# An antibody against a PglD domain-containing protein

The surface this antibody covers is a spread of loops, mixing polar and hydrophobic side chains, with a stretch of helix at one edge. It belongs to a PglD N-terminal domain-containing protein from Acinetobacter parvus. The structures here are all modeled, so read every effect on binding as a prediction rather than a measurement.

The target sequence: MHLQAIVAVGNNALRLQWQQTVLGLGIELTSVIHPHSMISPTAQIGLGVSVMAGCIISRKTVINDGVILNIGALLDHDVVIEQFAHLSVGVKVAGGQTIAAHSFLEVGTCILH

The starting antibody Fv: VH: QVQLVQSGAEVKKPGSSVKVSCKASGYTSTNSLDHWVRQAPGQGLEWIGWIYHGNRQTEYNEKFKGKATITADESTNTAYMELSSLRSEDTAVYYCARNDGGDGIAYWGQGTLVTVSS VL: DIQMTQSPSTLSASVGDRVTITCRSSQSVINFNRINYLEWYQQKPGKAPKLLIYKASNLQSGVPARFSGSGSGTEFTLTISSLQPDDFATYYCFQLYWLPATFGQGTKVEVK

Computed backbone of the complex, before any changes:
């Protein structure tokens, strides 16, 4: 039996700490994707990622390890979400943008070109 | 090309505060990430924290929480770091540095020497 | 905190020498796509650090081809294939995969 885990804590520092603990125990991280999200076949989803309901992840977008995409986050093409970022409810990111590692984007934030 | 220009050297008394500025010129973006790094005399580099210009969110090395406060002014594309309750151990060169695309910290300010004399 | 340990701390070398510097991280800095979030910086006295290598092995624009980076996970190497006079400096590895971001203690490359 191959144990896998997900850390679903919204706080970035706590999520990082718990993911380090889980990995230190030799437990593999997995990702959870809500069935009512839409993810392009060319998008890439890392480990320990949570994708909540209503998210749209467009072509060639990369979601790095430990990211939370909260309800209704909308990511255009060629976006990069670096590790352990948390995009809260309704965040919108324009194409080609990179969201910094460990950042927290508040509800409804729009990242423009 | 992005250029980062920091405010000039400061000589401060213990217990005072100092605010170092870091103005970016050339290409500018609200999605830029500015790091602050210190180097005490004869010592290595030490990461203080960073600010994300998209929403002015900060992250700090725990060692510097309560000591350093990082802020930014998006209208002038300038980041700031304030050091409070200065002690002689805070004497160092302080650098700002910018990451614009996740491919490393390519742009560095010239450094600001802060000297705390007792 | 992730500890970044460089070896050696000081290295004496002559122009033309092949120089290798190692960096060990206390935790892996590789992501799901096998990208290593490890950078190398050069610093000369009185100057700001200069980015040499990002993502373990990518040469930053404008950096001479004699510099190269290798390694994966927890062990990394910076190599200077033929040391030049301009290369006498202090070198730092750096990671930002985990917080806090951390530098290695530095490796000073000095004239033999």
């Amino acid at each position: 039996m191959h144990l896998q885990a997900i850390v679903a804590v919204g706080n970035n520092a706590l999520r990082l700490q718990w993911q380090q603990t889980v990995l230190g125990l030799g437990i593999e991280l997995t990702s959870v994707i809500h069935p009512h999200s839409m993810i392009s076949p060319t998008a890439q989803i890392g480990l320990g990622v949570s994708v909540m309901a209503g998210c749209i992840i467009s072509r060639k977008t990369v979601i790095n390890d430990g990211v939370i995409l909260n309800i209704g986050a909308l990511l255009d093409h060629d976006v990069v979400i670096e590790q352990f970022a948390h995009l809260s409810v309704g965040v919108k990111v324009a194409g080609g943008q990179t969201i910094a590692a460990h950042s927290f984007l508040e509800v409804g934030t729009c990242i423009l070109h | 090309q992005v250029q980062l220009v920091q405010s000039g050297a400061e000589v401060k008394k213990p217990g005072s505060s100092v605010k170092v500025s870091c103005k970016a010129s050339g290409y500018t973006s609200t999605n830029s990430l500015d790091h602050w790094v210190r180097q005490a005399p004869g010592q290595g580099l030490e990461w203080i924290g960073w600010i994300y210009h998209g929403n002015r969110q900060t992250e700090y090395n725990e060692k510097f929480k309560g000591k350093a406060t990082i802020t930014a002014d998006e209208s002038t594309n300038t980041a700031y770091m304030e050091l409070s309750s200065l002690r002689s151990e805070d004497t160092a060169v302080y650098y700002c540095a910018r990451n614009d695309g996740g491919d490393g910290i390519a742009y560095w300010g010239q450094g600001t020497l802060v000297t705390v004399s007792s | 905190d992730i500890q970044m340990t460089q070896s050696p701390s000081t290295l004496s070398a002559s122009v033309g020498d092949r120089v290798t510097i190692t960096c060990r991280s206390s935790q892996s800095v590789i992501n799901f796509n096998r990208i290593n979030y490890l950078e190398w910086y050069q610093q000369k006295p009185g100057k700001a650090p200069k980015l040499l290598i990002y993502k373990a092995s990518n040469l930053q624009s404008g950096v001479p081809a004699r510099f190269s980076g290798s390694g994966s996970g927890t062990e990394f190497t910076l190599t200077i294939s033929s040391l030049q006079p301009d290369d006498f400096a202090t070198y730092y590895c750096f990671q930002l995969y985990w917080l806090p971001a951390t530098f290695g203690q530095g490796t000073k490359v000095e004239v033999k």

Residues are numbered sequentially along each chain, not by an antibody numbering scheme. Each round mutates the incumbent, the best design so far, and is judged against it.

## CDR-L1 and CDR-H2

Light-chain Y37 hydrogen-bonds to target N64 and E82 and rests against E82. What is the call on Y to F at position 37: keep, cut, or indifferent?

Cut; predicted binding worsens. The model no longer places the antibody with confidence, so the new contacts are unknown. Phenylalanine keeps the ring but lacks the hydroxyl, which is probably what these polar partners need.

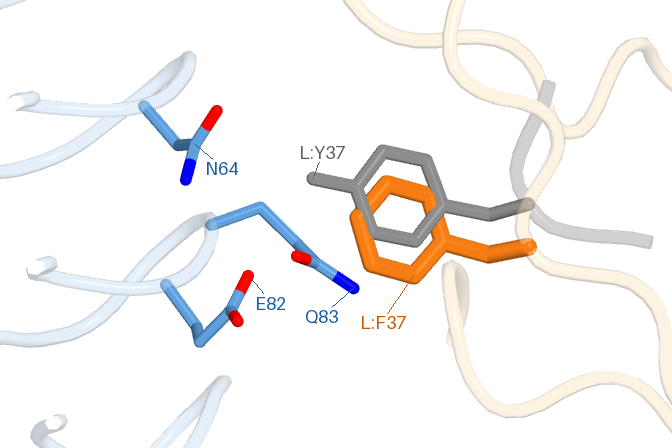
Light-chain Y to F at position 37 near target N64, E82 and Q83, with the old side chain gray, the new one orange and the target's residues blue. Throughout, dashed lines are the polar contacts of just the one model drawn; the text counts only contacts that most of the models share.

Heavy-chain W50 lies against target H102. Is W to F at position 50 an upgrade?

Yes, a predicted upgrade, and it becomes the incumbent. F50 still meets H102, and light-chain L96 now does too. Heavy-chain N31 loses its hydrogen bond to target Q97, and heavy-chain Y52 leaves target A100. These mixed changes do not clearly explain the gain.

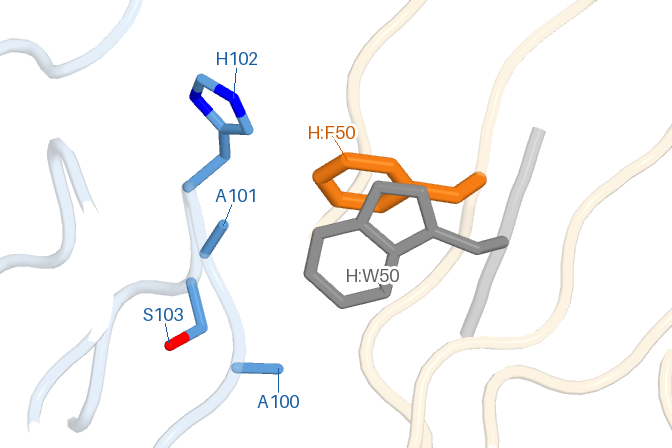
Heavy-chain W to F at position 50, with target A100, A101, H102 and S103.

Light-chain N31 sits against target N64 and hydrogen-bonds to it. Does N to E at position 31 strengthen the antibody's hold?

No, predicted binding gets far weaker, and no reliable arrangement of the complex emerges. Glutamate is longer, cannot donate a hydrogen bond as asparagine does, and brings a negative charge near target D65. Any of these could be the cause.

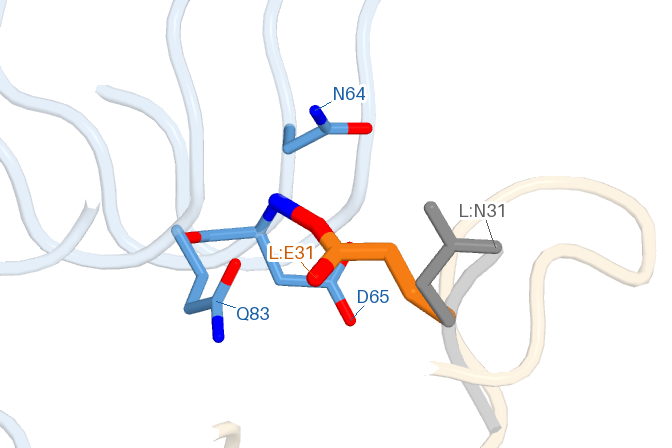
Light-chain N to E at position 31, with target N64, D65 and Q83.

Heavy-chain G54 has no lasting contact with the target. Keep, cut, or indifferent on G to F at position 54?

Keep; modeled binding improves, giving a new incumbent. F54 reaches target L105, T109 and I111, and covering this largely hydrophobic patch is the likely benefit. Elsewhere, heavy-chain N31 meets target T98 and heavy-chain Y52 regains target A100, while light-chain Y37 stops leaning on target E82.

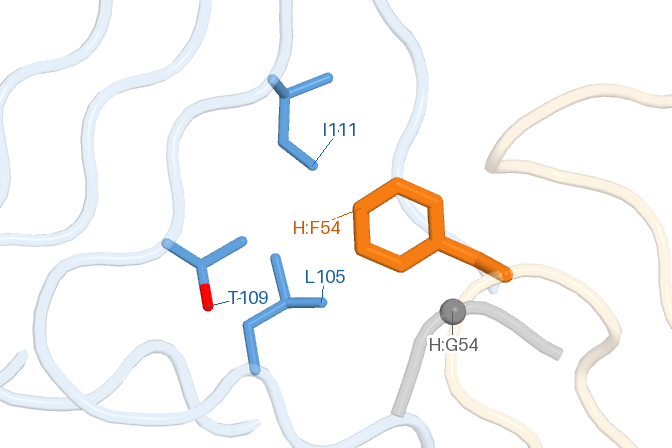
Heavy-chain G to F at position 54, with target L105, T109 and I111.

Heavy-chain F50 contacts target H102. With F54 in place, is going back from F to W at position 50 an upgrade?

No, more of a sidegrade in the prediction, so F50 stays. Tryptophan meets H102 as well. Light-chain Y97 gains contact with target D65, while a few contacts lapse, including a backbone hydrogen bond between light-chain L96 and target H102. Either ring seems to serve, and the earlier advantage of phenylalanine may depend on its surroundings.

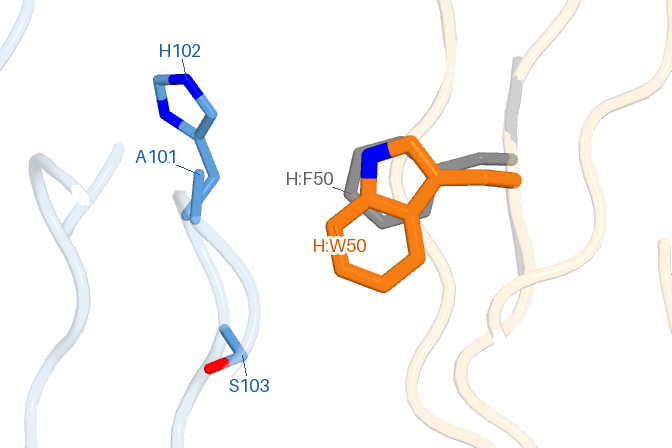
Heavy-chain F to W at position 50, with target A101, H102 and S103.

## CDR-L3, CDR-H3 and neighboring loops

Light-chain L99 nestles against target L16 and H102. Does L to E at position 99 tighten the grip on the target?

No, binding is predicted to be far weaker, and the model cannot settle on a placement. A carboxylate beside the target's leucine would probably give up water without adequate compensation.

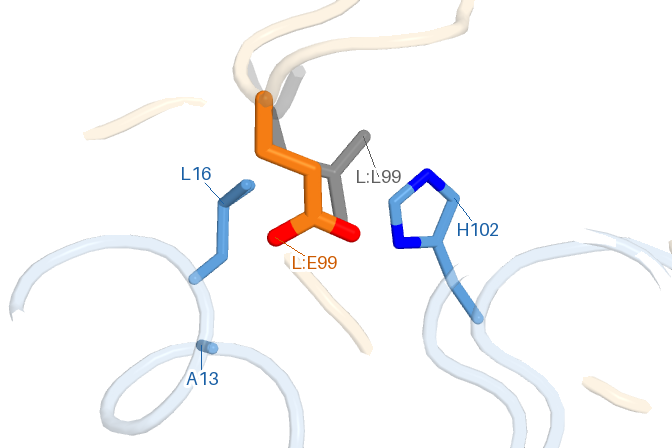
Light-chain L to E at position 99, with target A13, L16 and H102.

Heavy-chain F50 touches target H102, while heavy-chain R56 and G101 make no consistent contact. What is the call on F to W at position 50, R to G at position 56 and G to L at position 101, all together?

Keep; predicted binding improves, and all three mutations enter the incumbent. L101 lies across target T98, I99 and A100, W50 only grazes target A101 and H102, and G56 stays clear. Light-chain Y97 gains a backbone hydrogen bond to target Q83, while heavy-chain N31 no longer presses on target T98 and light-chain L96 loses its bond to H102. The surface covered by leucine is a plausible source of the gain, especially as W50 alone makes little difference, but this round cannot separate it from the change at 56.

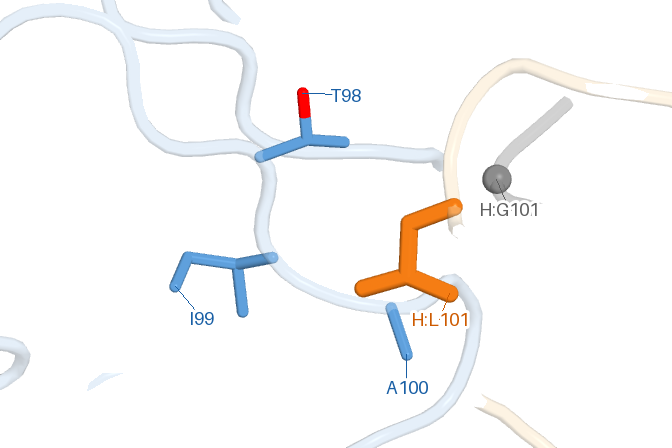
Heavy-chain G to L at position 101, with target T98, I99 and A100.

In this incumbent, light-chain Y37 hydrogen-bonds to target N64 and E82. Is Y to F at position 37 an upgrade here?

No, a predicted downgrade. F37 merely brushes target E82 and Q83, and the hydrogen bonds are gone. Light-chain N31 also loosens against target N64, and light-chain Q27 loses its bond to the backbone of target Q20. The same result in two backgrounds suggests that the hydroxyl matters.

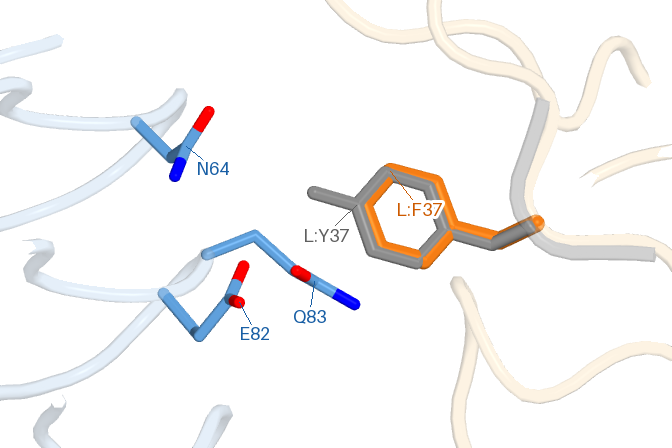
Light-chain Y to F at position 37, with target N64, E82 and Q83.

Light-chain Y97 hydrogen-bonds to target D65, rests on target Q83 and F84, and makes backbone hydrogen bonds with target Q83 and H102. Does Y to L at position 97 strengthen binding?

No, computed binding gets far weaker. Leucine still touches Q83 and keeps the backbone bond to H102, but the rest is lost. Light-chain N31 and Y37 also lose interactions with target N64, as light-chain Q27 does with target Q20. Tyrosine probably suits this spot by offering a hydroxyl to the aspartate and a ring to the phenylalanine, steadying the neighboring loop as well.

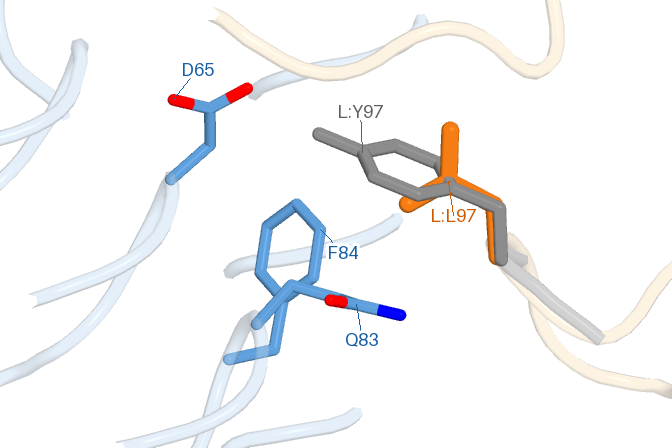
Light-chain Y to L at position 97, with target D65, Q83 and F84.

Heavy-chain L101 covers target T98, I99 and A100. Keep, cut, or indifferent on L to E at position 101?

Cut; modeled binding worsens. Glutamate makes only glancing contact with T98. This uncharged, mostly nonpolar stretch appears to prefer a hydrophobic partner, which supports a role for leucine in the earlier gain.

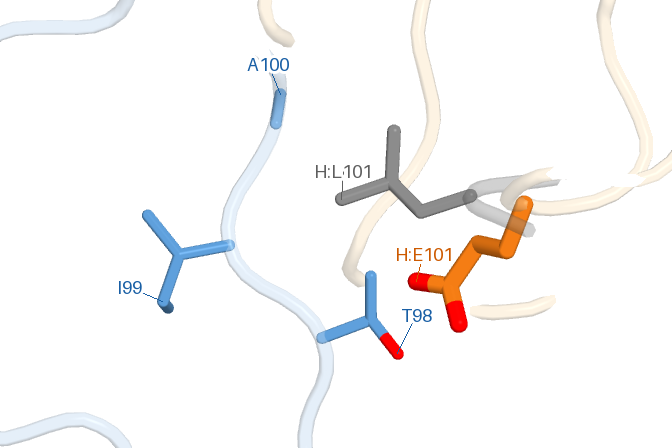
Heavy-chain L to E at position 101, with target T98, I99 and A100.

## The heavy-chain loops and CDR-L1

Heavy-chain N31 now hydrogen-bonds to the backbone of target T98. Is N to V at position 31 an upgrade?

No, a large predicted downgrade. Valine touches target I111 instead, and heavy-chain L101 loses its hold on target T98, I99 and A100. The asparagine's bond may keep this part of the antibody aligned, something a nonpolar side chain cannot reproduce.

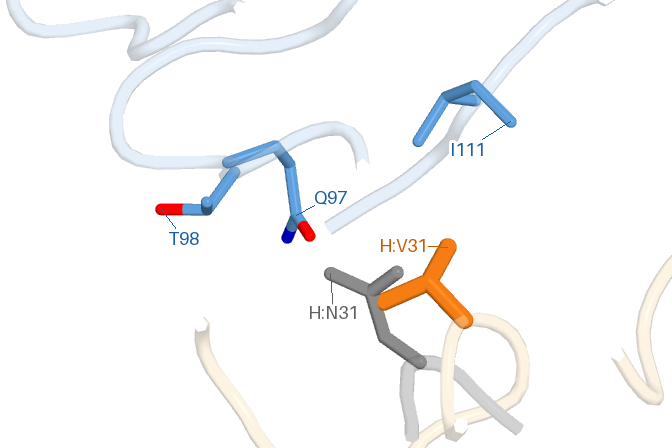
Heavy-chain N to V at position 31, with target Q97, T98 and I111.

Heavy-chain Y52 meets target A100 and S103, and light-chain L99 meets target H102. Light-chain F32 fits among target Q44, I45, G46, V62, N64 and D65, with a backbone hydrogen bond to D65. Does combining heavy-chain Y to S at position 52 with light-chain F to Y at position 32 and L to M at position 99 strengthen the hold?

No, predicted binding is far weaker, with no dependable model of the complex. Serine removes a ring, tyrosine adds a hydroxyl in tight quarters, and methionine is more flexible than leucine. Each could cost something, but none can be singled out.

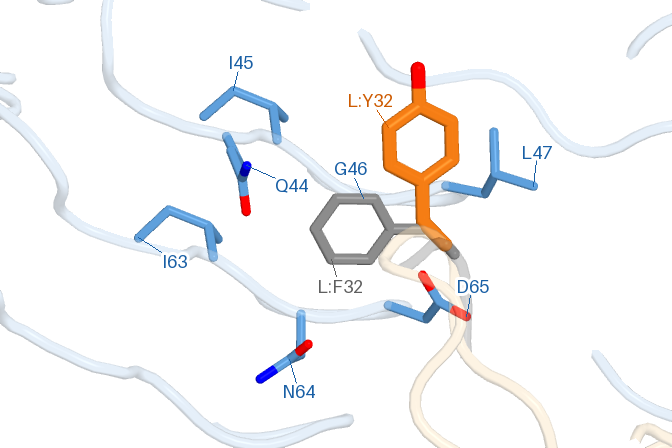
Light-chain F to Y at position 32, with target Q44, I45, G46, L47, I63, N64 and D65.

Heavy-chain F54 rests on target T109 and I111, heavy-chain L101 covers target T98 through A100, and heavy-chain I105 has no regular contact. What is the call on F to Y at position 54, L to G at position 101 and I to M at position 105 together?

Cut; predicted binding worsens greatly. Y54 retains the ring's contacts and adds a hydrogen bond to the backbone of target C110. G101 scarcely reaches T98, M105 makes no lasting contact, and light-chain Q27 loses its bond to the backbone of target Q20. Removing leucine is the likeliest cause, given the result with glutamate, though the other mutations may contribute.

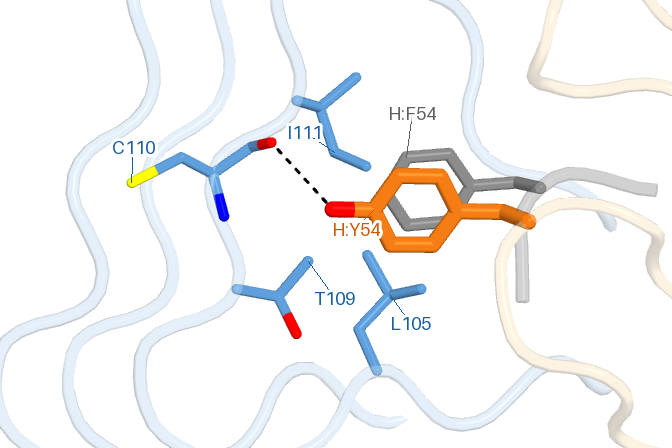
Heavy-chain F to Y at position 54, with target L105, T109, C110 and I111.

Light-chain Q27 lies against Q20 in the target's helix, hydrogen-bonding to its side chain and backbone. Is Q to A at position 27 an upgrade?

No, a predicted sidegrade, so Q27 stays. Alanine makes no steady contact, yet little changes. Polar bonds at the rim may be worth little because water can replace them.

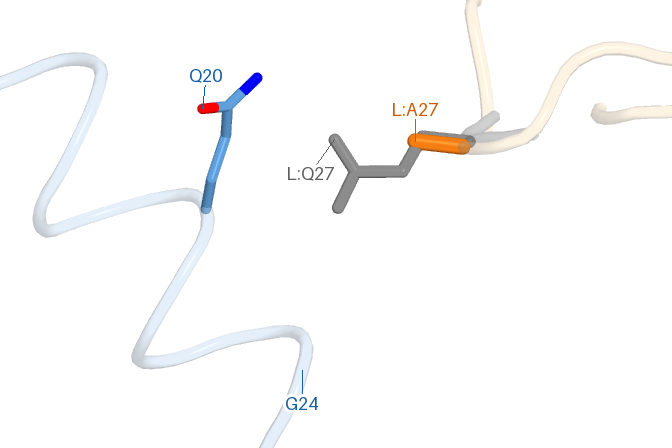
Light-chain Q to A at position 27, with target Q20 and G24.

## The whole interface

The best design is the incumbent from round seven: VH: QVQLVQSGAEVKKPGSSVKVSCKASGYTSTNSLDHWVRQAPGQGLEWIGWIYHFNGQTEYNEKFKGKATITADESTNTAYMELSSLRSEDTAVYYCARNDLGDGIAYWGQGTLVTVSS VL: DIQMTQSPSTLSASVGDRVTITCRSSQSVINFNRINYLEWYQQKPGKAPKLLIYKASNLQSGVPARFSGSGSGTEFTLTISSLQPDDFATYYCFQLYWLPATFGQGTKVEVK

It differs from the start by three heavy-chain mutations: G to F at position 54, R to G at position 56 and G to L at position 101. Its predicted binding is far better than the start's, with moderate confidence in the modeled interface.

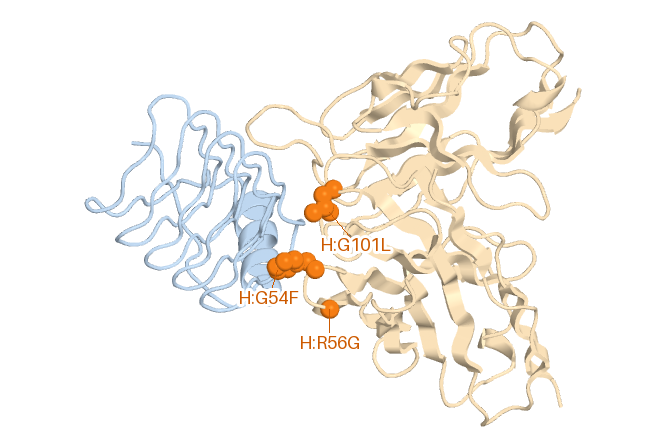
The whole final complex, with the target pale blue, the antibody pale orange and side chains that differ from the start shown as orange spheres.

What does this target want from a binder?

Around target N64, D65 and E82, the predictions favor hydrogen-bonding side chains: light-chain N31, Y37 and Y97, the last also laying its ring against target F84. On the heavy-chain side, they favor an aromatic ring at 54 over target T109 and I111, leucine at 101 over target T98 through A100, and N31 bonding to the backbone of T98. Light-chain L99 suits its place by target H102. Light-chain F32 and W98 make broad contacts, though neither is tested alone.

There is latitude at heavy-chain 50, where either F or W can serve, and at light-chain 27. The predictions argue against glutamate at light-chain 31 or 99 or heavy-chain 101, and against replacing light-chain Y37, light-chain Y97 or heavy-chain N31 with a purely nonpolar side chain.